Researcher: The target is 2-iminobutanoate/2-iminopropanoate deaminase from Nocardiaceae, possibly one domain of it.

Target sequence: MSAPRFPAARHGGGLLFTSGLAAIDPVTMTPSVTDFDEQAAEVFRQLDTALGEAGSTREQVLKLDCYLADRQWFPAWNAAFAAYFPTAAPARTTTVTTLPIDGLLIEIQAIAVAAS

Starting nanobody, numbered sequentially: QVQLQESGGGTVQPGGSLKLSCSAAPETPLSDYTVGWFRQAPGQEREFVAGIYAFSTKPYYADSVKGRFTISRDNAMNAVYLQMNSVKAEDTAVYYCAADRFSARIYDRNAYKYWGQGTQVTVSS

Folding the sequences together gives this model.
Amino acid sequence: MSAPRFPAARHGGGLLFTSGLAAIDPVTMTPSVTDFDEQAAEVFRQLDTALGEAGSTREQVLKLDCYLADRQWFPAWNAAFAAYFPTAAPARTTTVTTLPIDGLLIEIQAIAVAAS
Amino acid sequence: QVQLQESGGGTVQPGGSLKLSCSAAPETPLSDYTVGWFRQAPGQEREFVAGIYAFSTKPYYADSVKGRFTISRDNAMNAVYLQMNSVKAEDTAVYYCAADRFSARIYDRNAYKYWGQGTQVTVSS
């Protein structure tokens, strides 16, 4: 049985919508890295890739949703967020929740302006 | 591409201190990079000393330097520093700054794409 297929991002109407970005190995469906700092760097790497492919930039991100596995990661998340968005930070929601893959510590989703 | 510039190497007495710097041009913001310090003694492989993941200030250290060395990141100066305190003869090596833009295994020298030219540290009486 194959996993469902969906794109990392879609855009239309001048906007880019990413899927949930997470440090998951798509073959094994397990975390590709284990430490929070590794997973945070990986989700931002995926965001950079999606933005670049859509002709967008991190300054053009309008909304960012973050899902943390545990509230202990909130200070590290705040630091990573500030480092990635030193200017023009997006509107933000951060939630603590059970994530769908054991060992996953962070997942993000973004909405950005897309190039026409 | 990314060019890393190390500085601060030299000769220091056992028990002394030395501060190494790794910097890049402003168009290469090191905050986007996982940065590691590695060292290589003659006849040895490069070994991990200390590192900081991209978008983080949390330091990671090899067991052999914990409590003596401090790594820090200064985004305003676009630099990463290695403060070496209580140095020992076994700290003698060429020290390299290394960086990788994507999530790297911080301990694994083969995960880093960009390397500086190295700076010599010699601990001698």
């Amino acid at each position: 049985m194959s996993a469902p297929r969906f794109p990392a991002a879609r855009h239309g109407g001048g906007l880019l919508f990413t899927s949930g970005l997470a440090a998951i190995d798509p073959v094994t469906m397990t975390p590709s890295v284990t430490d929070f700092d590794e997973q945070a760097a990986e989700v931002f790497r995926q965001l950079d890739t999606a933005l670049g492919e859509a002709g967008s930039t991190r300054e053009q991100v309008l909304k960012l949703d973050c899902y943390l596995a545990d509230r202990q990661w909130f200070p590290a998340w705040n630091a990573a967020f500030a480092a990635y968005f030193p200017t023009a930070a997006p509107a933000r929601t951060t939630t603590v929740t059970t994530l769908p893959i054991d060992g996953l510590l962070i997942e993000i989703q973004a909405i950005a302006v897309a190039a026409s | 591409q990314v060019q890393l510039q190390e500085s601060g190497g030299g000769t220091v007495q056992p028990g002394g201190s030395l501060k190494l710097s790794c910097s890049a041009a402003p168009e290469t913001p090191l905050s986007d990079y996982t940065v590691g310090w590695f060292r290589q003694a003659p006849g040895q492989e490069r070994e991990f000393v200390a590192g900081i993941y991209a978008f983080s200030t949390k330091p990671y250290y090899a067991d052999s330097v914990k409590g003596r060395f401090t790594i820090s990141r200064d985004n305003a100066m676009n630099a990463v520093y290695l403060q070496m305190n209580s140095v020992k003869a076994e700290d003698t090596a060429v020290y390299y700054c290394a960086a990788d833009r994507f999530s790297a295994r911080i301990y694994d020298r083969n995960a880093y794409k960009y390397w500086g030219q190295g700076t010599q540290v010699t601990v001698s009486s």

Modeller: Every structure here, and every gain, loss or tie, is a computational estimate rather than a measurement.

Researcher: What does F55L+F102D do to the nanobody?

Modeller: It comes out far behind the starting design in the prediction. Originally, Phe55 in CDR2 rests on a largely hydrophobic helical patch of the target, formed by Ala41, Phe44, Ala80, Ala83 and Tyr84, while Phe102 in CDR3 lies against the target's Arg45. The variant has no reliable pose. Leucine keeps the hydrophobic character, whereas aspartate replaces a ring with a charge, possibly near the target's acidic Asp48. That makes F102D the likelier cause, though neither change is isolated.

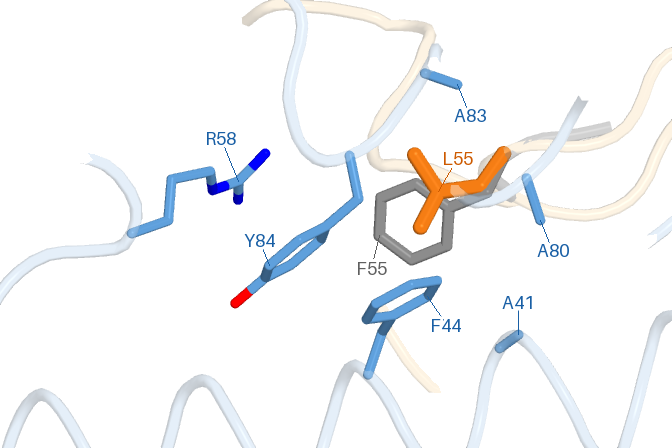
F55L laid onto the earlier pose near target Phe44, Ala80 and Tyr84, with the old side chain gray, the new one orange and target residues blue. These views use one predicted model apiece and draw its polar contacts as dashes; a bond that most other predictions lack is treated as absent in the text.

Researcher: How about Y53F+A104I+R105P?

Modeller: Predicted affinity is about level, so the starting design remains the incumbent. In CDR2, Phe53 sits against the target's Asp37 and Glu38 as tyrosine does, but lacks the hydroxyl that hydrogen-bonds to Glu38. In CDR3, Ala104 only grazes Glu38, Ile104 has no lasting contact, and position 105 has none either way. The binder's Phe102 also gains contact with target Phe44. The lost hydrogen bond may be dispensable, or its loss may be offset.

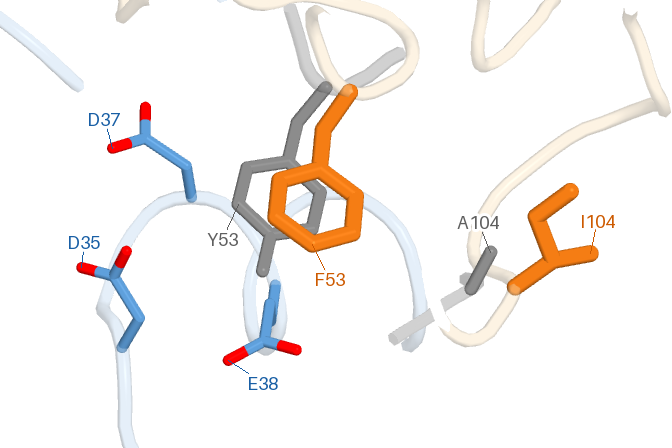
Y53F and A104I beside target Asp35, Asp37 and Glu38.

Researcher: And Y53V+F55L, both in CDR2?

Modeller: This variant is predicted to bind better and becomes the incumbent. Val53 keeps the packing against target Asp37 and Glu38 without the hydrogen bond. Leu55 gives up target Ala41 but still covers Phe44, Ala80, Ala83 and Tyr84. The binder's Tyr60 loses its hydrogen bond to target Asp37 and now bonds to Asp35. Smaller aliphatic side chains may let the loop settle more comfortably, although the credit belongs to the pair. Since leucine is tolerated here, suspicion for the first variant falls more heavily on F102D.

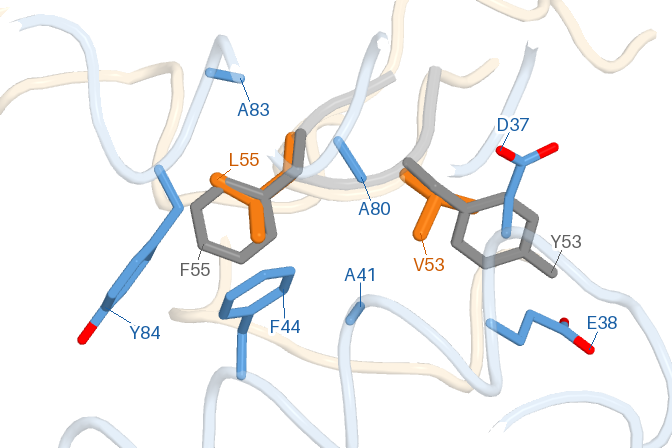
Y53V and F55L with target Asp37, Glu38, Phe44, Ala80, Ala83 and Tyr84.

Researcher: With those carried forward, what does S56H+F102L give?

Modeller: It is less likely to bind, by the model. Ser56 in CDR2 touches target Asp37, and histidine adds hydrogen bonds to that residue's side chain and backbone. Phe102 now lies against target Arg45, Asp48 and Tyr84, while Leu102 keeps Arg45 and Asp48 but trades Tyr84 for Phe44. The binder's Ala104 also reaches target Glu42. These additions don't explain the decline. Perhaps a flat ring suits the space by Arg45 and Tyr84 better than leucine, but histidine could also be responsible.

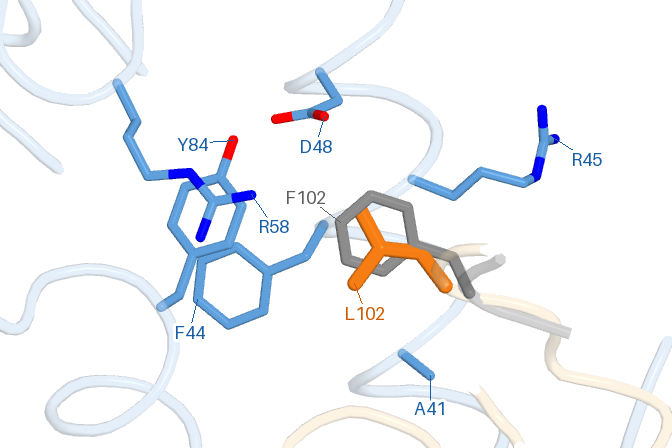
F102L among target Phe44, Arg45, Asp48 and Tyr84.

Researcher: What happens with D32Q alone?

Modeller: Predicted affinity is much lower. In the incumbent, Asp32 in CDR1 forms a salt bridge with the target's Arg58, and with glutamine the model finds no dependable pose. Glutamine can hydrogen-bond, but it is longer and uncharged. The target's Arg58 also lies near the binder's Arg101, so aspartate may both supply an attraction and soften a repulsion.

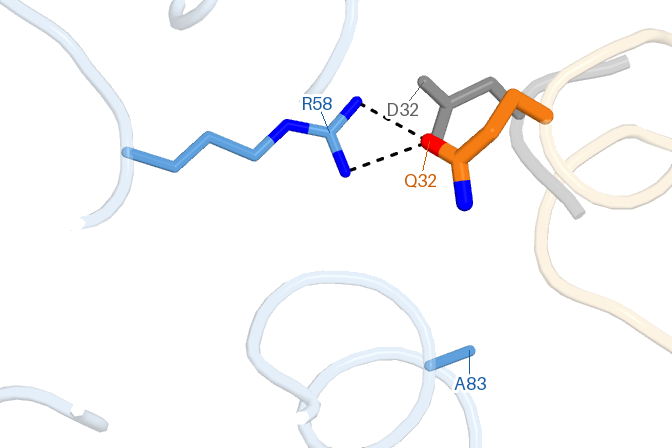
D32Q near target Arg58 and Ala83.

Researcher: How does V53I+Y60F+R101Y fare?

Modeller: It comes out behind the incumbent in the prediction. Ile53 meets the same target residues as valine, Asp37 and Glu38. Phe60 in CDR2 stays against target Asp35 but loses tyrosine's hydrogen bond to it. In CDR3, Tyr101 replaces arginine's salt bridge to target Asp48 with a hydrogen bond, while removing the like-charge approach to Arg58. Weaker pairing with the target's carboxylates plausibly outweighs that relief, though the changes can't be separated.

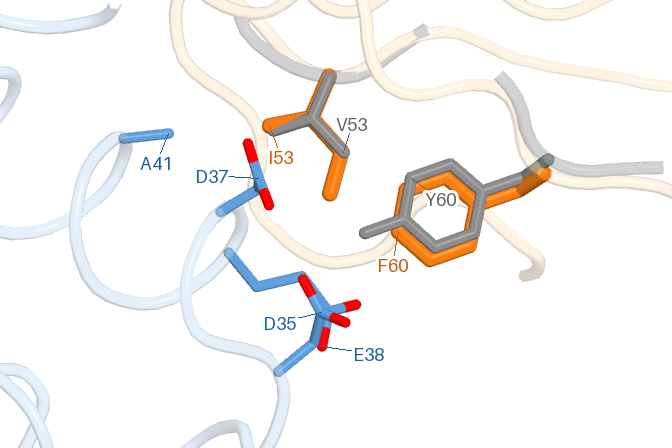
V53I and Y60F beside target Asp35, Asp37 and Glu38.

Researcher: What about Y60R?

Modeller: The model makes it more likely to bind, and it takes over as incumbent. Tyrosine packs against target Asp35 and hydrogen-bonds to it. Arginine forms salt bridges with Asp35, in a target loop, and with Asp37 and Glu38 in the adjoining helix. Its long side chain and broad, positively charged tip suit such an acidic cluster. The binder's Ser56 and Lys58 draw back from Asp37, apparently an affordable loss. As the only change, Y60R gets the credit.

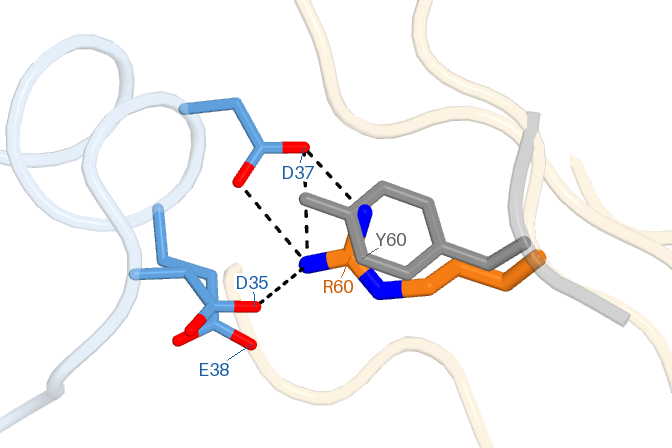
Y60R with target Asp35, Asp37 and Glu38.

Researcher: Keeping Arg60, where does D32E+A104S+R105S land?

Modeller: Far behind, in the prediction. Glu32 preserves the salt bridge to target Arg58, Ser104 touches target Val33 and Glu38 just as alanine now does, and position 105 still makes no lasting contact. The visible loss is the salt bridge from the binder's Arg60 to Glu38, which hardly explains so large a drop. Glutamate's extra length, a polar group beside Val33, or less positive charge near an acidic surface might each contribute.

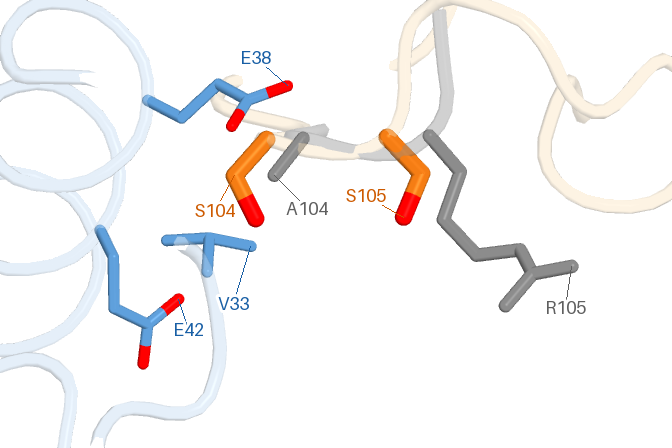
A104S and R105S with target Val33, Glu38 and Glu42.

Researcher: And S31I+S103L+I106V?

Modeller: Predicted affinity is higher, making this the new incumbent. In CDR1, Ser31 only brushes target Ala83, whereas isoleucine packs against it. In CDR3, positions 103 and 106 go from no stable contact to a light touch, Leu103 on target Ala41 and Val106 on Glu38. Extending nonpolar coverage at the rim of the hydrophobic patch is a reasonable explanation. Ile31 makes the clearest new contact, but its contribution isn't isolated.

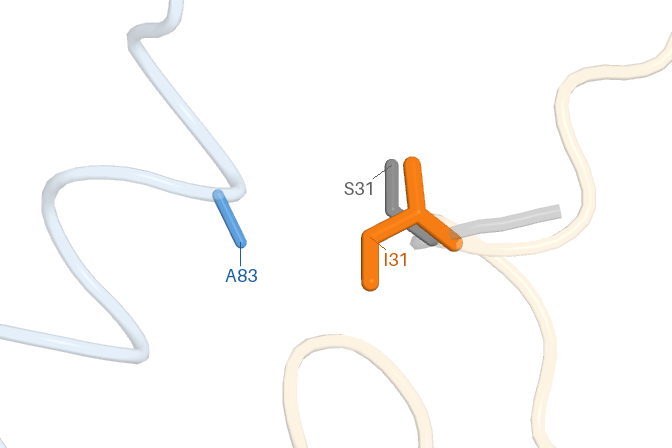
S31I next to target Ala83.

Researcher: On that background, what does L55F+K58V+A104Y do?

Modeller: It is predicted to bind much worse. The incumbent has Leu55 on the target's Phe44 patch, Lys58 in CDR2 skimming target Asp37, and Ala104 against target Val33 and Glu38. The variant yields no trustworthy pose to compare. Phenylalanine is accommodated at 55 in the starting design, so it is an unconvincing sole cause. Tyrosine may be too bulky at 104, and valine at 58 removes a positive charge beside the acidic cluster.

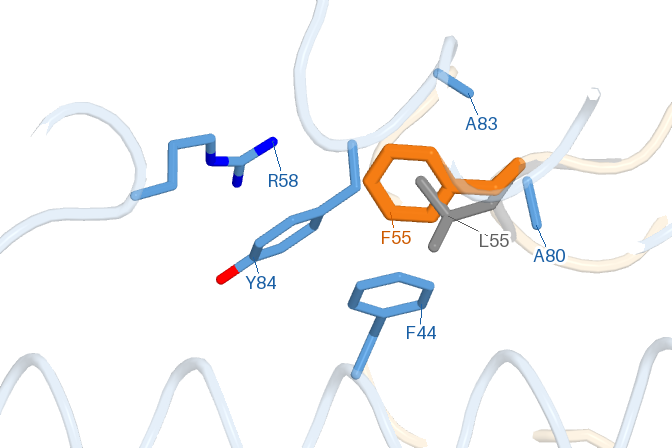
L55F laid onto the earlier pose by target Phe44, Ala80, Ala83 and Tyr84.

Researcher: What if the only change is K58N?

Modeller: Predicted binding is essentially unchanged, and the incumbent keeps Lys58. Asparagine turns a faint contact with target Asp37 into a hydrogen bond. The binder's Ser56 also bonds to and packs against Asp37, and the backbone of its Val106 bonds to target Glu38. However, its Arg60 loses the salt bridge to Glu38. Gains and losses seem to cancel, and the charge at 58 looks dispensable, at least with a polar replacement.

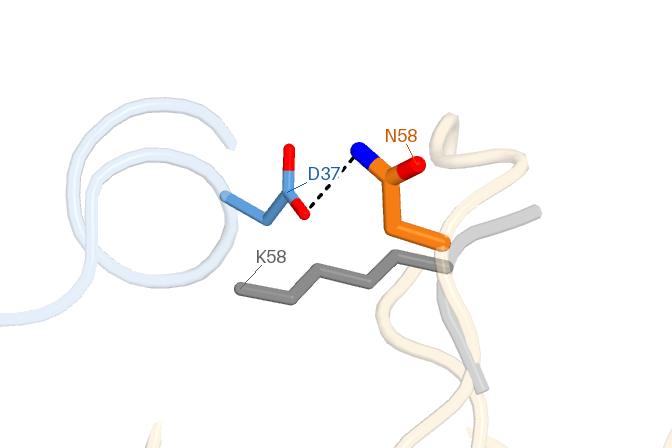
K58N beside target Asp37.

Researcher: How does L55E+S56I compare?

Modeller: By the model, it is far less likely to bind. In the incumbent, Leu55 covers target Phe44, Ala80, Ala83 and Tyr84, and Ser56 sits lightly against target Asp37. No convincing pose emerges after the changes. Glutamate on that patch would probably shed water without finding a compensating charge, and isoleucine offers Asp37 no polar partner. The first seems the greater problem, but that is an inference from chemistry.

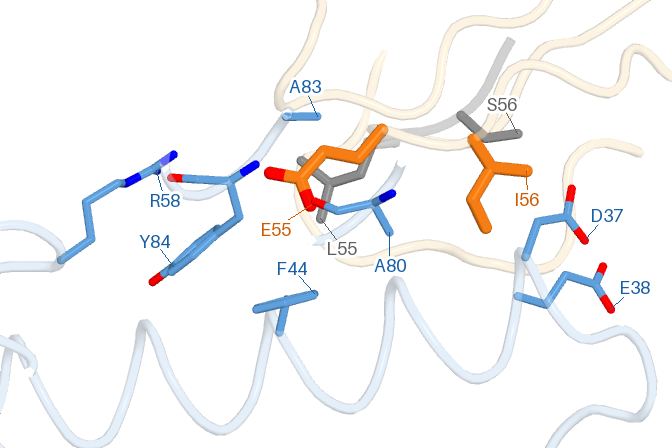
L55E and S56I laid onto the earlier pose near target Asp37, Phe44, Ala80 and Tyr84.

Researcher: And S56Y+L103Y?

Modeller: That pair is predicted to bind worse. Tyr56 reaches well beyond serine, lying against target Asp37, Ala40, Ala76 and Ala80 and hydrogen-bonding to the backbone of Ala76. Tyr103 loses leucine's slight contact with target Ala41. The contacts alone don't account for the result. As with histidine at 56, a larger residue adds interactions in a variant that does worse, though both come with another change.

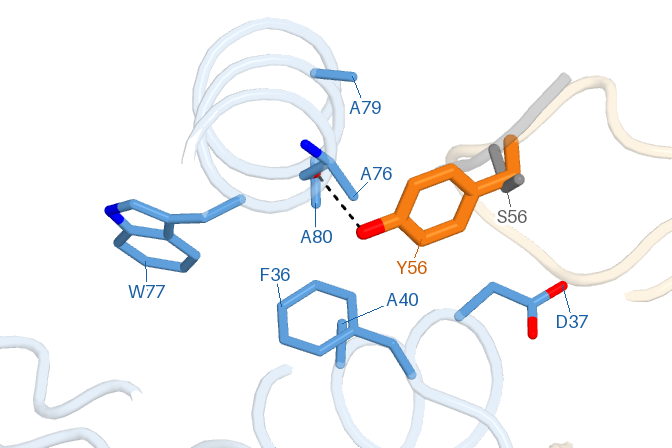
S56Y among target Asp37, Ala40, Ala76 and Ala80.

Researcher: What does R60P do?

Modeller: Predicted affinity is much lower. Arginine's salt bridges to target Asp35, Asp37 and Glu38 all disappear, and proline makes no lasting contact. It has no charge or hydrogen-bond donor to offer, and it may distort the binder's backbone too. Together with the gain from Y60R, this points to position 60 as an anchor.

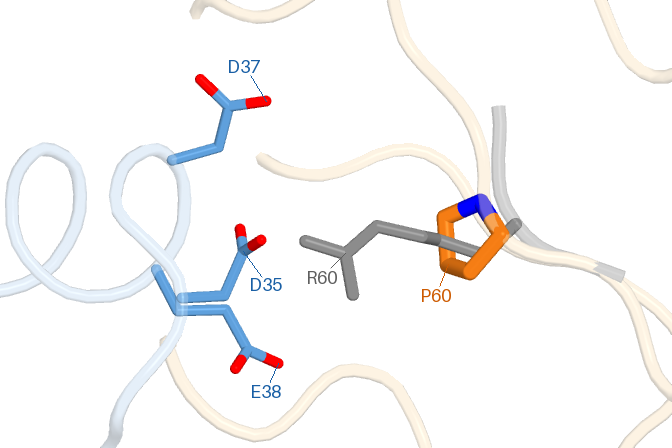
R60P with target Asp35, Asp37 and Glu38.

Researcher: How about D32G+Y107L?

Modeller: The variant comes out behind in the prediction. Gly32 loses the salt bridge to target Arg58, while position 107 in CDR3 has no stable target contact with either residue. The binder's Arg60 gains some packing on target Asp35. The missing bridge is the likeliest cause. Still, the drop is milder than for D32Q on an earlier incumbent, so charge may not be the whole story at 32.

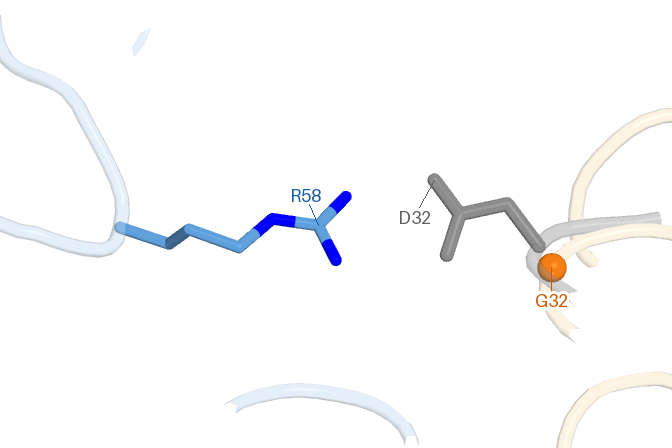
D32G near target Arg58.

Researcher: And A104G?

Modeller: It is predicted to bind worse. Alanine's methyl group nestles against target Val33 and Glu38. Glycine gives up that packing and makes a backbone hydrogen bond to target Glu42 instead. The bond apparently doesn't repay the lost packing, and glycine may also make CDR3 more flexible and costlier to hold in place.

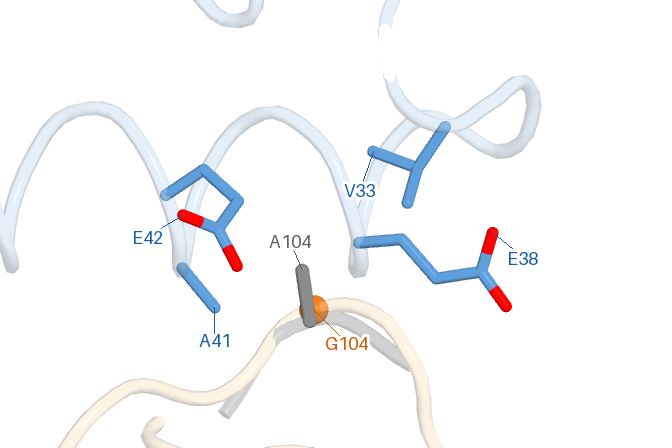
A104G with target Val33, Glu38 and Glu42.

Researcher: Which design is best overall?

Modeller: The incumbent carrying S31I+Y53V+F55L+Y60R+S103L+I106V. It is predicted to bind far better than the starting design, with a confidently modelled interface.

Final sequence: QVQLQESGGGTVQPGGSLKLSCSAAPETPLIDYTVGWFRQAPGQEREFVAGIVALSTKPRYADSVKGRFTISRDNAMNAVYLQMNSVKAEDTAVYYCAADRFLARVYDRNAYKYWGQGTQVTVSS

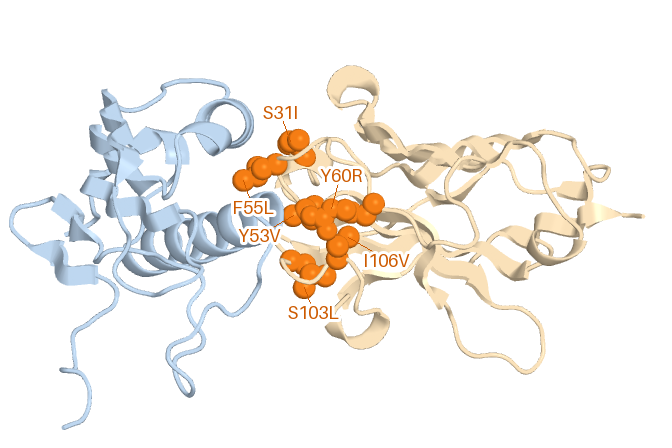
The whole final complex, with the target pale blue, the binder pale orange and side chains that differ from the start as orange spheres.

Researcher: What does this target want from a binder?

Modeller: The predictions favor hydrophobic packing flanked by complementary charges. The binder's Leu55 and aromatic Phe102 cover the region around target Phe44 and Tyr84, with Ile31 on Ala83 at its edge. Compact Val53 rests on target Asp37 and Glu38, and the methyl of Ala104 on Val33 and Glu38. The best-supported charges are Arg60, facing the target's Asp35, Asp37 and Glu38, and Asp32, facing its Arg58. Arg101 pairs with target Asp48, though the evidence for its importance is less direct.

The predictions argue against proline at binder position 60, glutamine at 32 and glycine at 104. From combined changes, they also suggest avoiding acidic residues at 55 or 102, other replacements for Asp32, and bulky residues at 56. Extra hydrogen bonds alone are a poor guide here, so the predictions favor keeping the salt bridges and snug nonpolar contacts first.